# Reading a nanobody interface with a phosphopantetheinyl transferase

The target is a Lactobacillaceae protein of the 4'-phosphopantetheinyl transferase superfamily. The site is mostly helical, with adjoining loops, and mixes hydrophobic side chains with charged ones. The binder is a 116-residue nanobody (VHH).

Target sequence: MIIGIGTDIQEIKRIENILIKYDQLVIGEIYSREEWTSIFNSKTPYLKATILFSMKESVTKAMGTGFRGFKFSDIVVEFGDKINIKILPNNLYEYKHANFHCTFSYSESLVYTTVILERKHA

Starting nanobody: EVQLVESGGGLVQAGGSLRLSCAASGSTFNTLLNGWYRQAPGKQRVVVASIMSGGSTKYSNSVKGRFTISRDNAKNTVYLQMNSLKPEDTAVYYCWLLDRGLNDYWGQGTQVTVSS

Co-folded model of the target and the binder:
């Protein structure tokens, strides 16, 4: 059962400006250590950072009013065969039984992300 | 649009305390991060403390345990309680806000001077 949907559009230049302007204390509020390592090692770090940021925005929109007291870095986006979302701390019961279906697309200047939140209930 | 106005700076002896205030005008519903930077003479502006819209806080190592950031949502005001002040804390302190659209806003700064 679909219980939420979120979408976001983000300018790559805005993310680039933030990454140039601010140090790790601020950036660590936005990106996890694992995500930052991935950005730093990317051939296209500003694009990667924009996808990650926009994905977190779409996650918060899909979760609606259930998202409180979390840092943006507590929403961890992992790339693999599929895009996986982890919400820290891991003890939040309502998300333990949920699937995040995530996708993105981009142009030279913009990133688009979409997240569908689905409950696994049996 | 957001405008930020700082107050509470001044001259204080080492070991003393000050409380900085930053009042925000305009809509703060889209706040991602709110906080304080400082700039010592001849140095770059650096973060001191931040608070997320959800209430989570973070501090630079140099102020951890001595400074406390807090927010009064009803007044749209963020505070920095500065205890056990050291001469090294002497700087212009800037209120700062980053919204979820990644626009940043800065106050004009307030001078804090800690005499030895």
């Amino acid at each position: 059962m679909i219980i939420g949907i979120g979408t976001d559009i983000q300018e790559i230049k805005r993310i680039e400006n933030i990454l140039i302007k601010y140090d790790q204390l601020v950036i660590g509020e936005i990106y996890s250590r694992e995500e930052w390592t991935s950005i730093f090692n990317s051939k296209t770090p500003y694009l990667k950072a924009t996808i990650l940021f926009s994905m977190k925005e779409s996650v918060t929109k899909a979760m609606g009013t259930g998202f409180r007291g979390f840092k943006f870095s507590d929403i961890v986006v992992e790339f693999g065969d599929k895009i996986n979302i982890k919400i820290l701390p891991n003890n939040l019961y309502e998300y333990k039984h949920a699937n995040f279906h995530c996708t993105f697309s981009y142009s030279e200047s913009l990133v688009y992300t979409t997240v569908i939140l689905e409950r696994k209930h049996a | 649009e957001v405008q930020l106005v700082e107050s509470g700076g001044g001259l204080v002896q080492a070991g003393g305390s000050l409380r900085l205030s930053c009042a925000a005008s305009g809509s703060t519903f889209n706040t991602l991060l709110n906080g304080w930077y400082r700039q010592a003479p001849g140095k770059q502006r650096v973060v001191v403390a931040s608070i997320m819209s959800g209430g989570s806080t973070k501090y630079s190592n140099s102020v951890k345990g001595r400074f406390t950031i807090s927010r009064d949502n009803a007044k749209n005001t963020v505070y920095l309680q500065m205890n056990s002040l050291k001469p090294e804390d002497t700087a212009v302190y800037y209120c700062w806000l980053l919204d979820r659209g990644l626009n940043d806003y800065w106050g004009q700064g307030t001078q804090v001077t800690v005499s030895s």

Every structure and every effect on binding described here comes from computation rather than measurement. Numbering runs sequentially along each chain, without an antibody scheme.

At the start, the nanobody's CDR1 lies against target E29, I30, F53 and F72, while CDR2 meets target L25, E29, K71 and F72. CDR3 reaches target residues including R14, K21, Y22 and E57, and the framework touches target Y22 and L25. Each variant carries one mutation in the parent, meaning the best nanobody so far.

## CDR2 and the neighboring CDR1

Problem: Say whether T57->S raises binding.

Solution: It doesn't; predicted binding is flat, and the parent stays. Binder T57 only grazes target K71, and serine makes no lasting contact, so the threonine methyl group appears to contribute little.

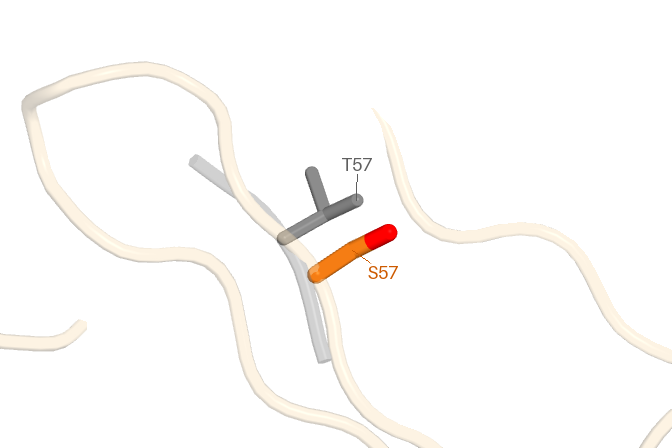
T57->S has no target residue near enough to draw; close-ups show the old side chain in gray, the new one in orange and target residues in blue. Each close-up shows one of several predicted models, with close polar atoms joined by dashes; the text follows the consensus of the predictions, so the two can differ.

Problem: Could L33->V boost the nanobody's affinity for the target?

Solution: No, it is predicted to reduce binding, so leucine stays. Binder L33 rests against target E29, whereas the valine variant cannot be placed reliably. The shorter, beta-branched side chain may fail to reach that surface.

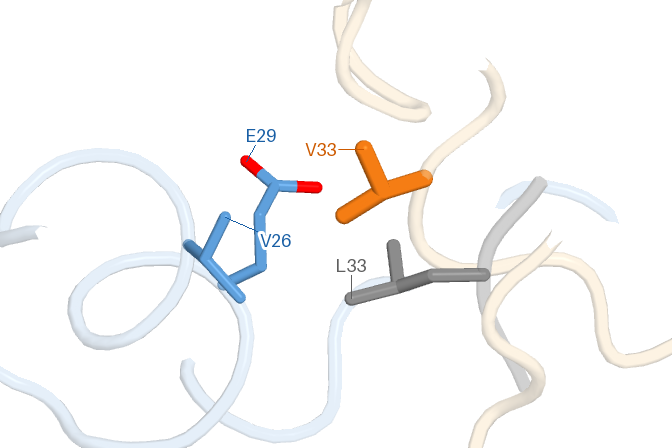
L33->V beside target V26 and E29.

Problem: Is the M52->T variant worse at binding the target than the parent?

Solution: No, it is predicted to be better, and it becomes the parent. Binder M52 packs against target K71 and F72, while threonine only brushes target E29 and K71. Binder L32 also loses its contact with target F53. A compact side chain may be easier to accommodate than flexible methionine, but the contacts do not explain the gain.

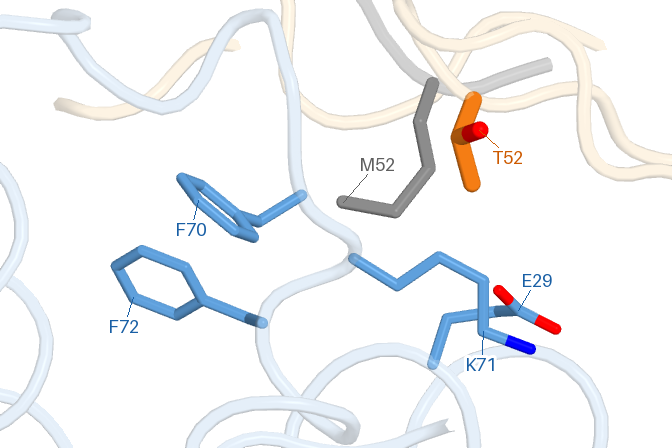
M52->T with target E29, F70, K71 and F72.

## Polar contacts of CDR3 and CDR2

Problem: Does the D104->E variant represent an improvement in binding?

Solution: No, it is a predicted regression, and aspartate stays. Binder D104 forms a salt bridge with target K21 and a hydrogen bond to target Y22. Glutamate keeps the charge but yields no dependable model of the complex, suggesting that length matters too.

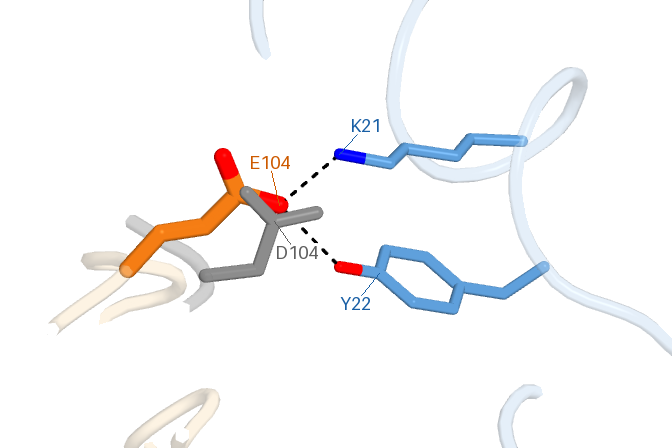
D104->E near target K21 and Y22.

Problem: If G54->S were the only difference from the parent, would binding remain the same?

Solution: Yes, computed binding is about the same, so glycine stays. Binder G54 has no persistent contact, while serine touches target G69 and hydrogen-bonds to its backbone. Meanwhile, binder S56 loses contact with target K71. New hydrogen bonds need not help, since they often just replace bonds to water.

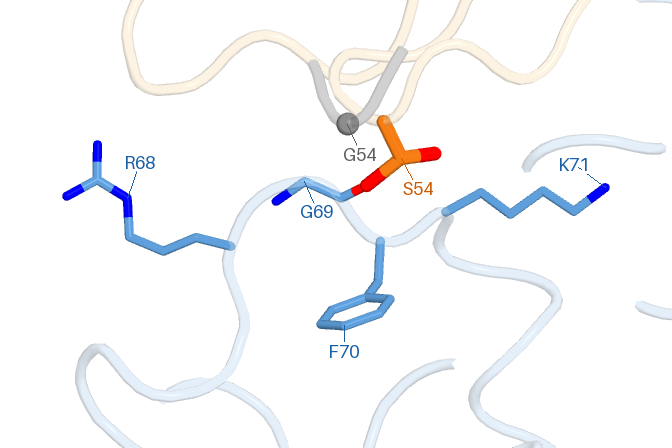
G54->S beside target R68, G69, F70 and K71.

## Facing the hydrophobic side chains of the helices

Problem: Say whether L102->Y raises binding.

Solution: It doesn't; it lowers predicted binding sharply and is dropped. Binder L102 sits against target I15, I18 and F53. With tyrosine, no convincing binding arrangement emerges, perhaps because the rigid ring needs more room than this surface offers.

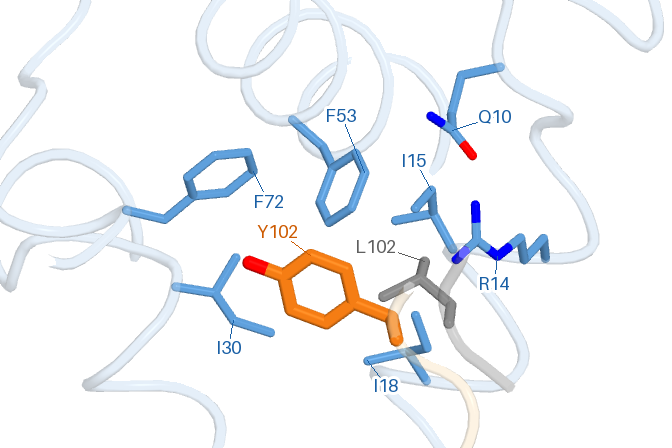
L102->Y among target residues including R14, I15, I18 and F53.

Problem: Could S50->Q strengthen binding to the target?

Solution: No, it is expected to weaken binding greatly, and the parent stays. Binder S50 makes only glancing contact with target L25, and the glutamine variant has no reliable placement. A longer polar side chain may be poorly suited to this hydrophobic neighbor.

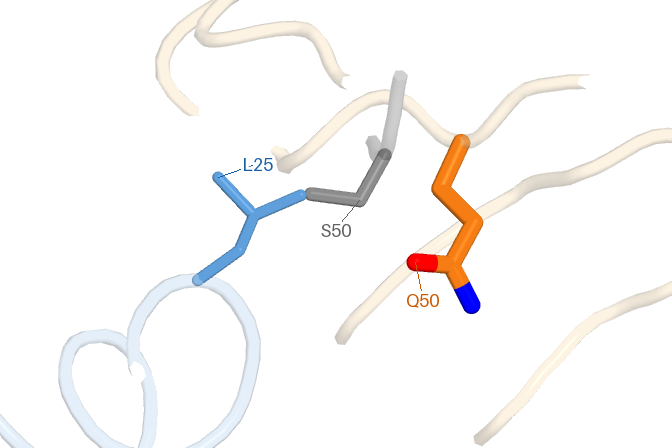
S50->Q next to target L25.

Problem: Is the L98->Y variant worse at binding the target than the parent?

Solution: Yes, it is predicted to be far worse and is set aside. Binder L98 only skims target I18, yet tyrosine leaves the complex without a trustworthy model. Even a lightly contacting residue may occupy a space too tight for a ring.

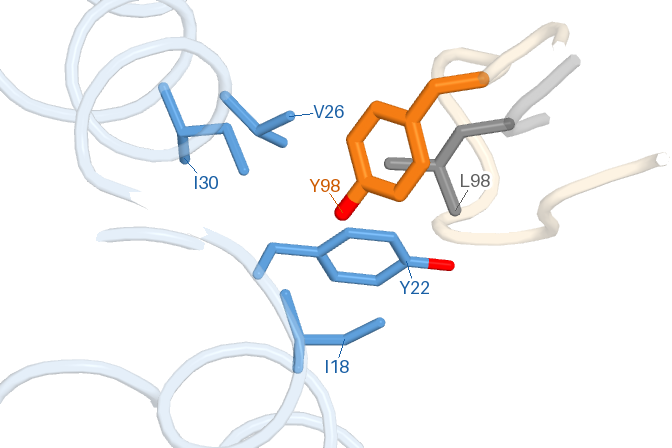
L98->Y with target I18, Y22, V26 and I30.

Problem: Does the L98->Q variant improve binding?

Solution: No, it is a large predicted regression, so leucine stays. The parent's light contact with target I18 again gives way to an uncertain pose. Glutamine is close to leucine in size, so bulk alone is an unlikely cause. Together, the two variants suggest a need for a nonpolar, aliphatic side chain.

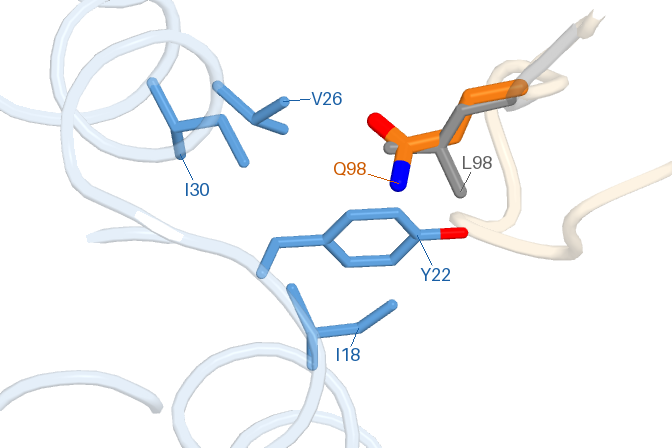
L98->Q, laid onto the parent's pose, with target I18, Y22, V26 and I30.

## CDR1 and the middle of CDR3

Problem: If L32->W were the only change to the parent, would binding remain the same?

Solution: No, predicted binding decreases, and leucine stays. Binder L32 contacts target I30, F67 and F72; tryptophan trades target F67 for E29. Binder W106 gains contact with target Y22, while binder S56 loses target K71. The large indole may fit this aromatic patch less well than leucine does.

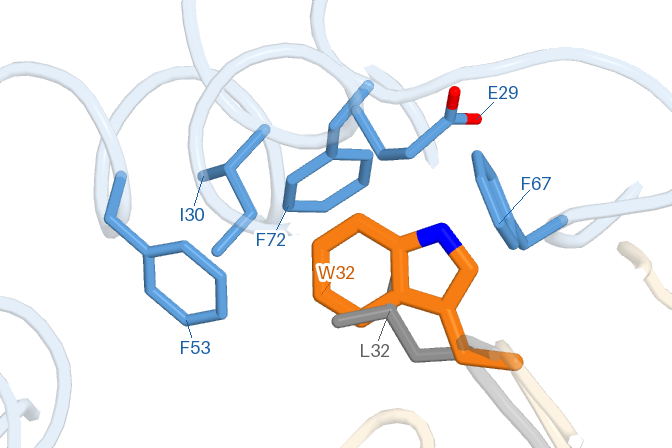
L32->W among target E29, I30, F53, F67 and F72.

Problem: Say whether G101->A raises binding.

Solution: It doesn't; modelled binding is level, and glycine stays. Both residues hydrogen-bond to target R14 through their backbone, which may explain the tolerance. Binder D104 gains packing against target Y22, while binder S56 and K58 lose theirs against target K71 and E29, respectively. The salt bridge from binder R100 to target E57 also disappears, with no evident net cost.

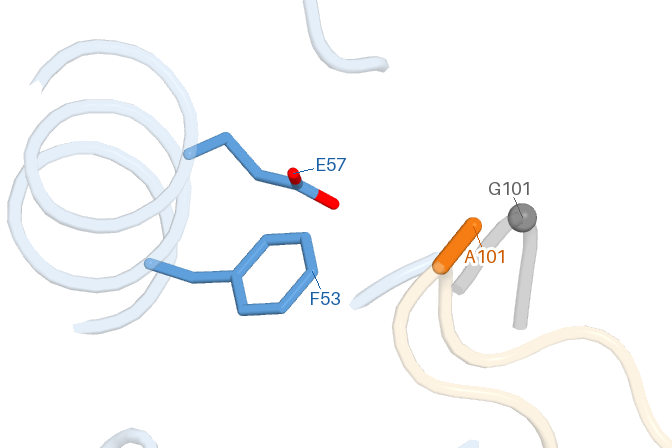
G101->A near target F53 and E57.

Problem: Could L33->F boost affinity for the target?

Solution: No, it reduces predicted binding and is not kept. Leucine contacts target V26 and E29, whereas phenylalanine meets target L25 and E29, and the nanobody shifts. Binder L98 and D104 gain packing against target Y22, but binder K58 loses its packing and salt bridge with target E29, and binder S56 loses target K71. Since valine also fares worse, leucine's size and shape seem to suit this position.

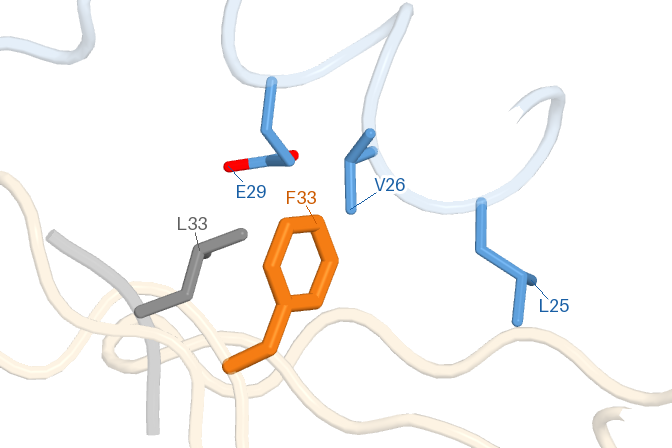
L33->F beside target L25, V26 and E29.

Problem: Is the L102->A variant worse at binding than the parent?

Solution: No, it is predicted to be far better, and it becomes the parent, carrying T52 along. Leucine contacts target I15, I18 and F53; alanine lies against target R14 and F53. Binder L32 trades target I30 for F53, binder L98 now packs against target I18, and binder R100 swaps its hydrogen bond to target T60 for packing. Given the loss with tyrosine, a plausible reading is that less bulk here lets the surrounding loops settle better.

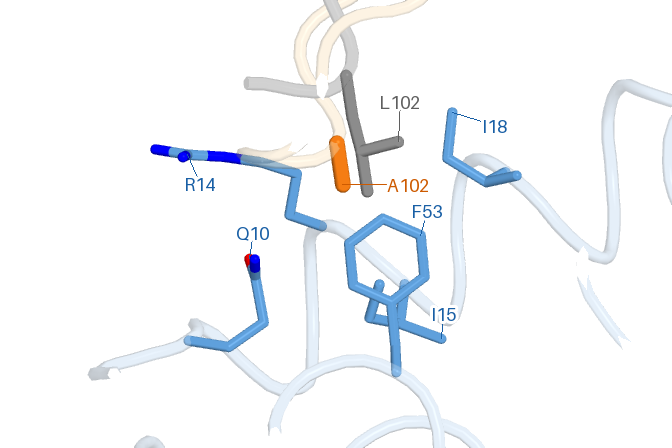
L102->A with target Q10, R14, I15, I18 and F53.

Problem: Does the L32->I variant represent an improvement in binding?

Solution: No, it is a computed regression, so leucine stays. Both isomers contact target F53 and F72. Binder L98 gains target I30, but target R14 loses its hydrogen bond with the backbone of binder G101 and its packing with binder N103. Branching nearer the backbone may alter how CDR1 sits and disturb CDR3 in turn.

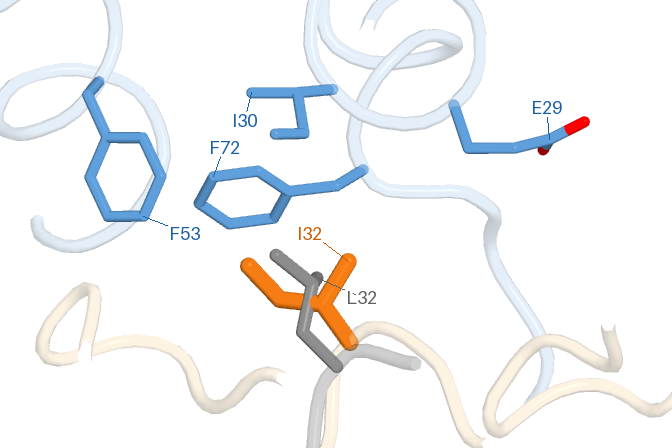
L32->I among target E29, I30, F53 and F72.

## The target's loop and charged side chains

Problem: If G54->S were the only difference from the present parent, would binding remain the same?

Solution: Yes, predicted binding is again about equal, and glycine stays. Serine firms up a faint contact with target G69, and binder T52 gains packing against target E29. Binder R100 and N103 lose packing against target T60 and R14, respectively, so the changes may cancel.

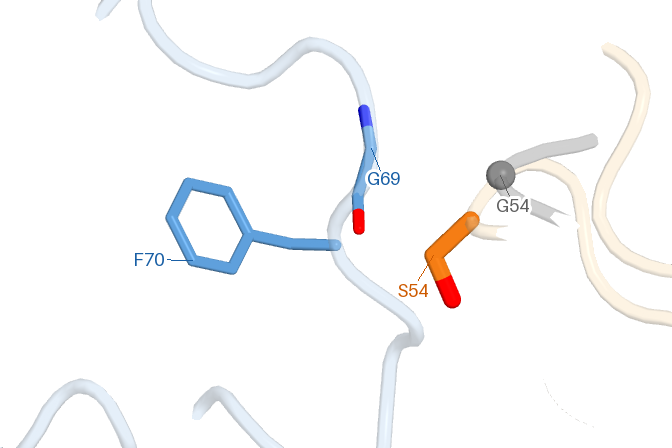
G54->S beside target G69 and F70.

Problem: Say whether R100->Y raises binding.

Solution: It doesn't; it lowers predicted binding, and arginine stays. Binder R100 lies along target E57, T60 and F72 and forms a salt bridge with that glutamate. Tyrosine still touches target E57 and F72 but loses the rest. Arginine's charge and flexible reach may both matter, and this variant cannot separate them.

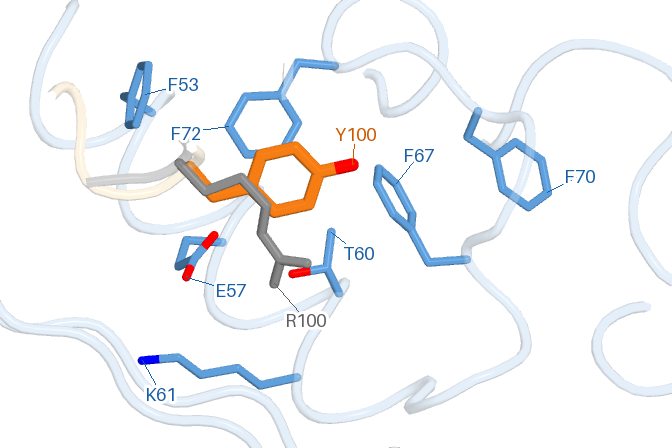
R100->Y among target residues including E57, T60, F67 and F72.

Problem: Could D104->E boost binding in the parent that now carries A102?

Solution: No, it is again predicted to reduce binding and is dropped. This time glutamate retains aspartate's salt bridge with target K21 and its hydrogen bond and packing with target Y22. However, binder R100 loses packing against target T60, as does binder N103 against target R14. Accommodating the extra methylene may displace the rest of CDR3.

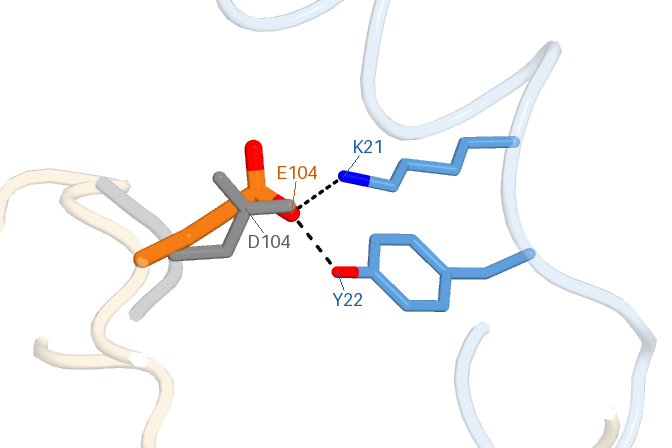
D104->E with target K21 and Y22.

## Nonpolar surfaces opposite CDR1 and CDR2

Problem: Is the L32->A variant worse at binding the target than the parent?

Solution: Yes, it is predicted to be far worse, and leucine stays. Binder L32 nestles against target F53 and F72, while the alanine variant finds no dependable pose. A lone methyl group probably leaves too much of that aromatic surface uncovered.

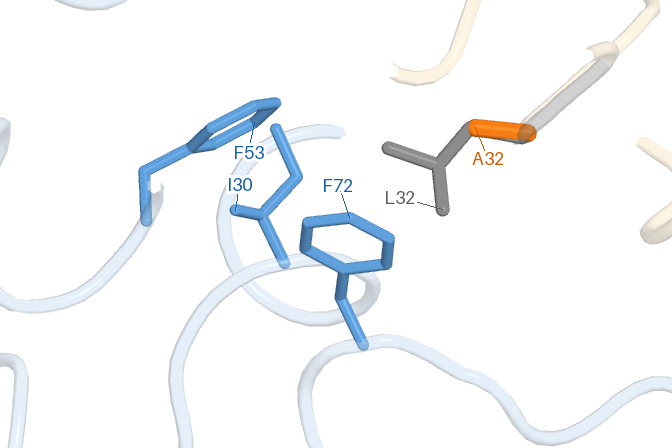
L32->A near target I30, F53 and F72.

Problem: Does the S50->L variant represent an improvement in binding?

Solution: Yes, it is a predicted improvement and is carried forward. Serine scarcely reaches target L25, whereas leucine packs against target L25 and V26, although binder R100 loses packing against target T60. Glutamine, similar in size, fares far worse in an earlier parent, which suggests that the benefit comes from hydrophobic contact rather than length alone.

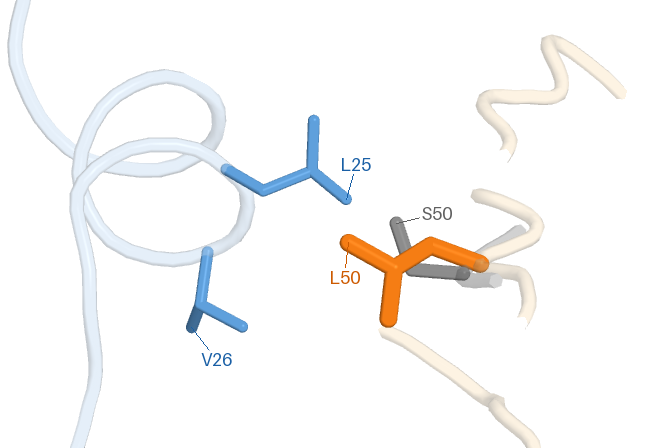
S50->L beside target L25 and V26.

## The interface as a whole

The best design combines M52->T, L102->A and S50->L. It is predicted to bind far better than the starting nanobody, and its interface is modelled with confidence.

Final nanobody: EVQLVESGGGLVQAGGSLRLSCAASGSTFNTLLNGWYRQAPGKQRVVVALITSGGSTKYSNSVKGRFTISRDNAKNTVYLQMNSLKPEDTAVYYCWLLDRGANDYWGQGTQVTVSS

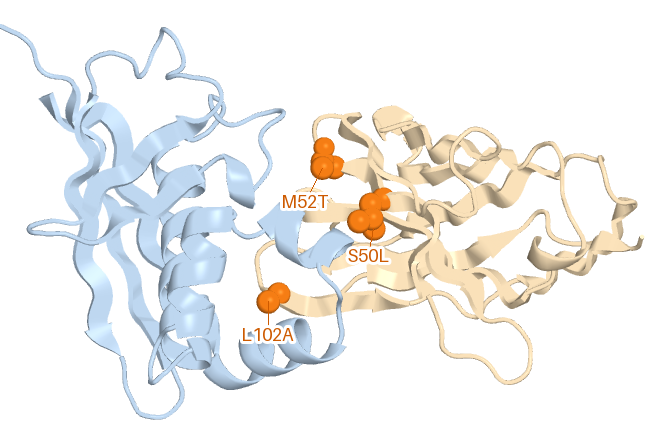
The final complex, with the target in pale blue, the nanobody in pale orange and the side chains that differ from the start as orange spheres.

The predictions favor aliphatic side chains of closely matched size across the target's helices. Binder L32 covers target F53 and F72, binder L50 covers target L25 and V26, and binder L33 and L98 meet target E29 and I18, respectively. Small residues are favored elsewhere: alanine at binder position 102, against target R14 and F53, and threonine over methionine at binder position 52.

Among polar contacts, the predictions favor the short acid of binder D104 against target K21 and Y22. They also favor arginine at binder position 100, although in the final model it packs against target E57 and F67 without the salt bridge. Binder K58 pairs with target E29 despite lying near the like charge of target K71. Binder Y37, W96 and W106 gather around target Y22, but no variant tests these three or K58.

The modelled outcomes argue against aromatic replacements at binder positions 32, 33, 98, 100 and 102, glutamine at 50 or 98, shortened or beta-branched residues at 32 or 33, and a longer acid at 104. The small changes tried at binder positions 54, 57 and 101 make little predicted difference. Overall, the predictions favor leucine where there is hydrophobic surface to cover and very little bulk at binder position 102.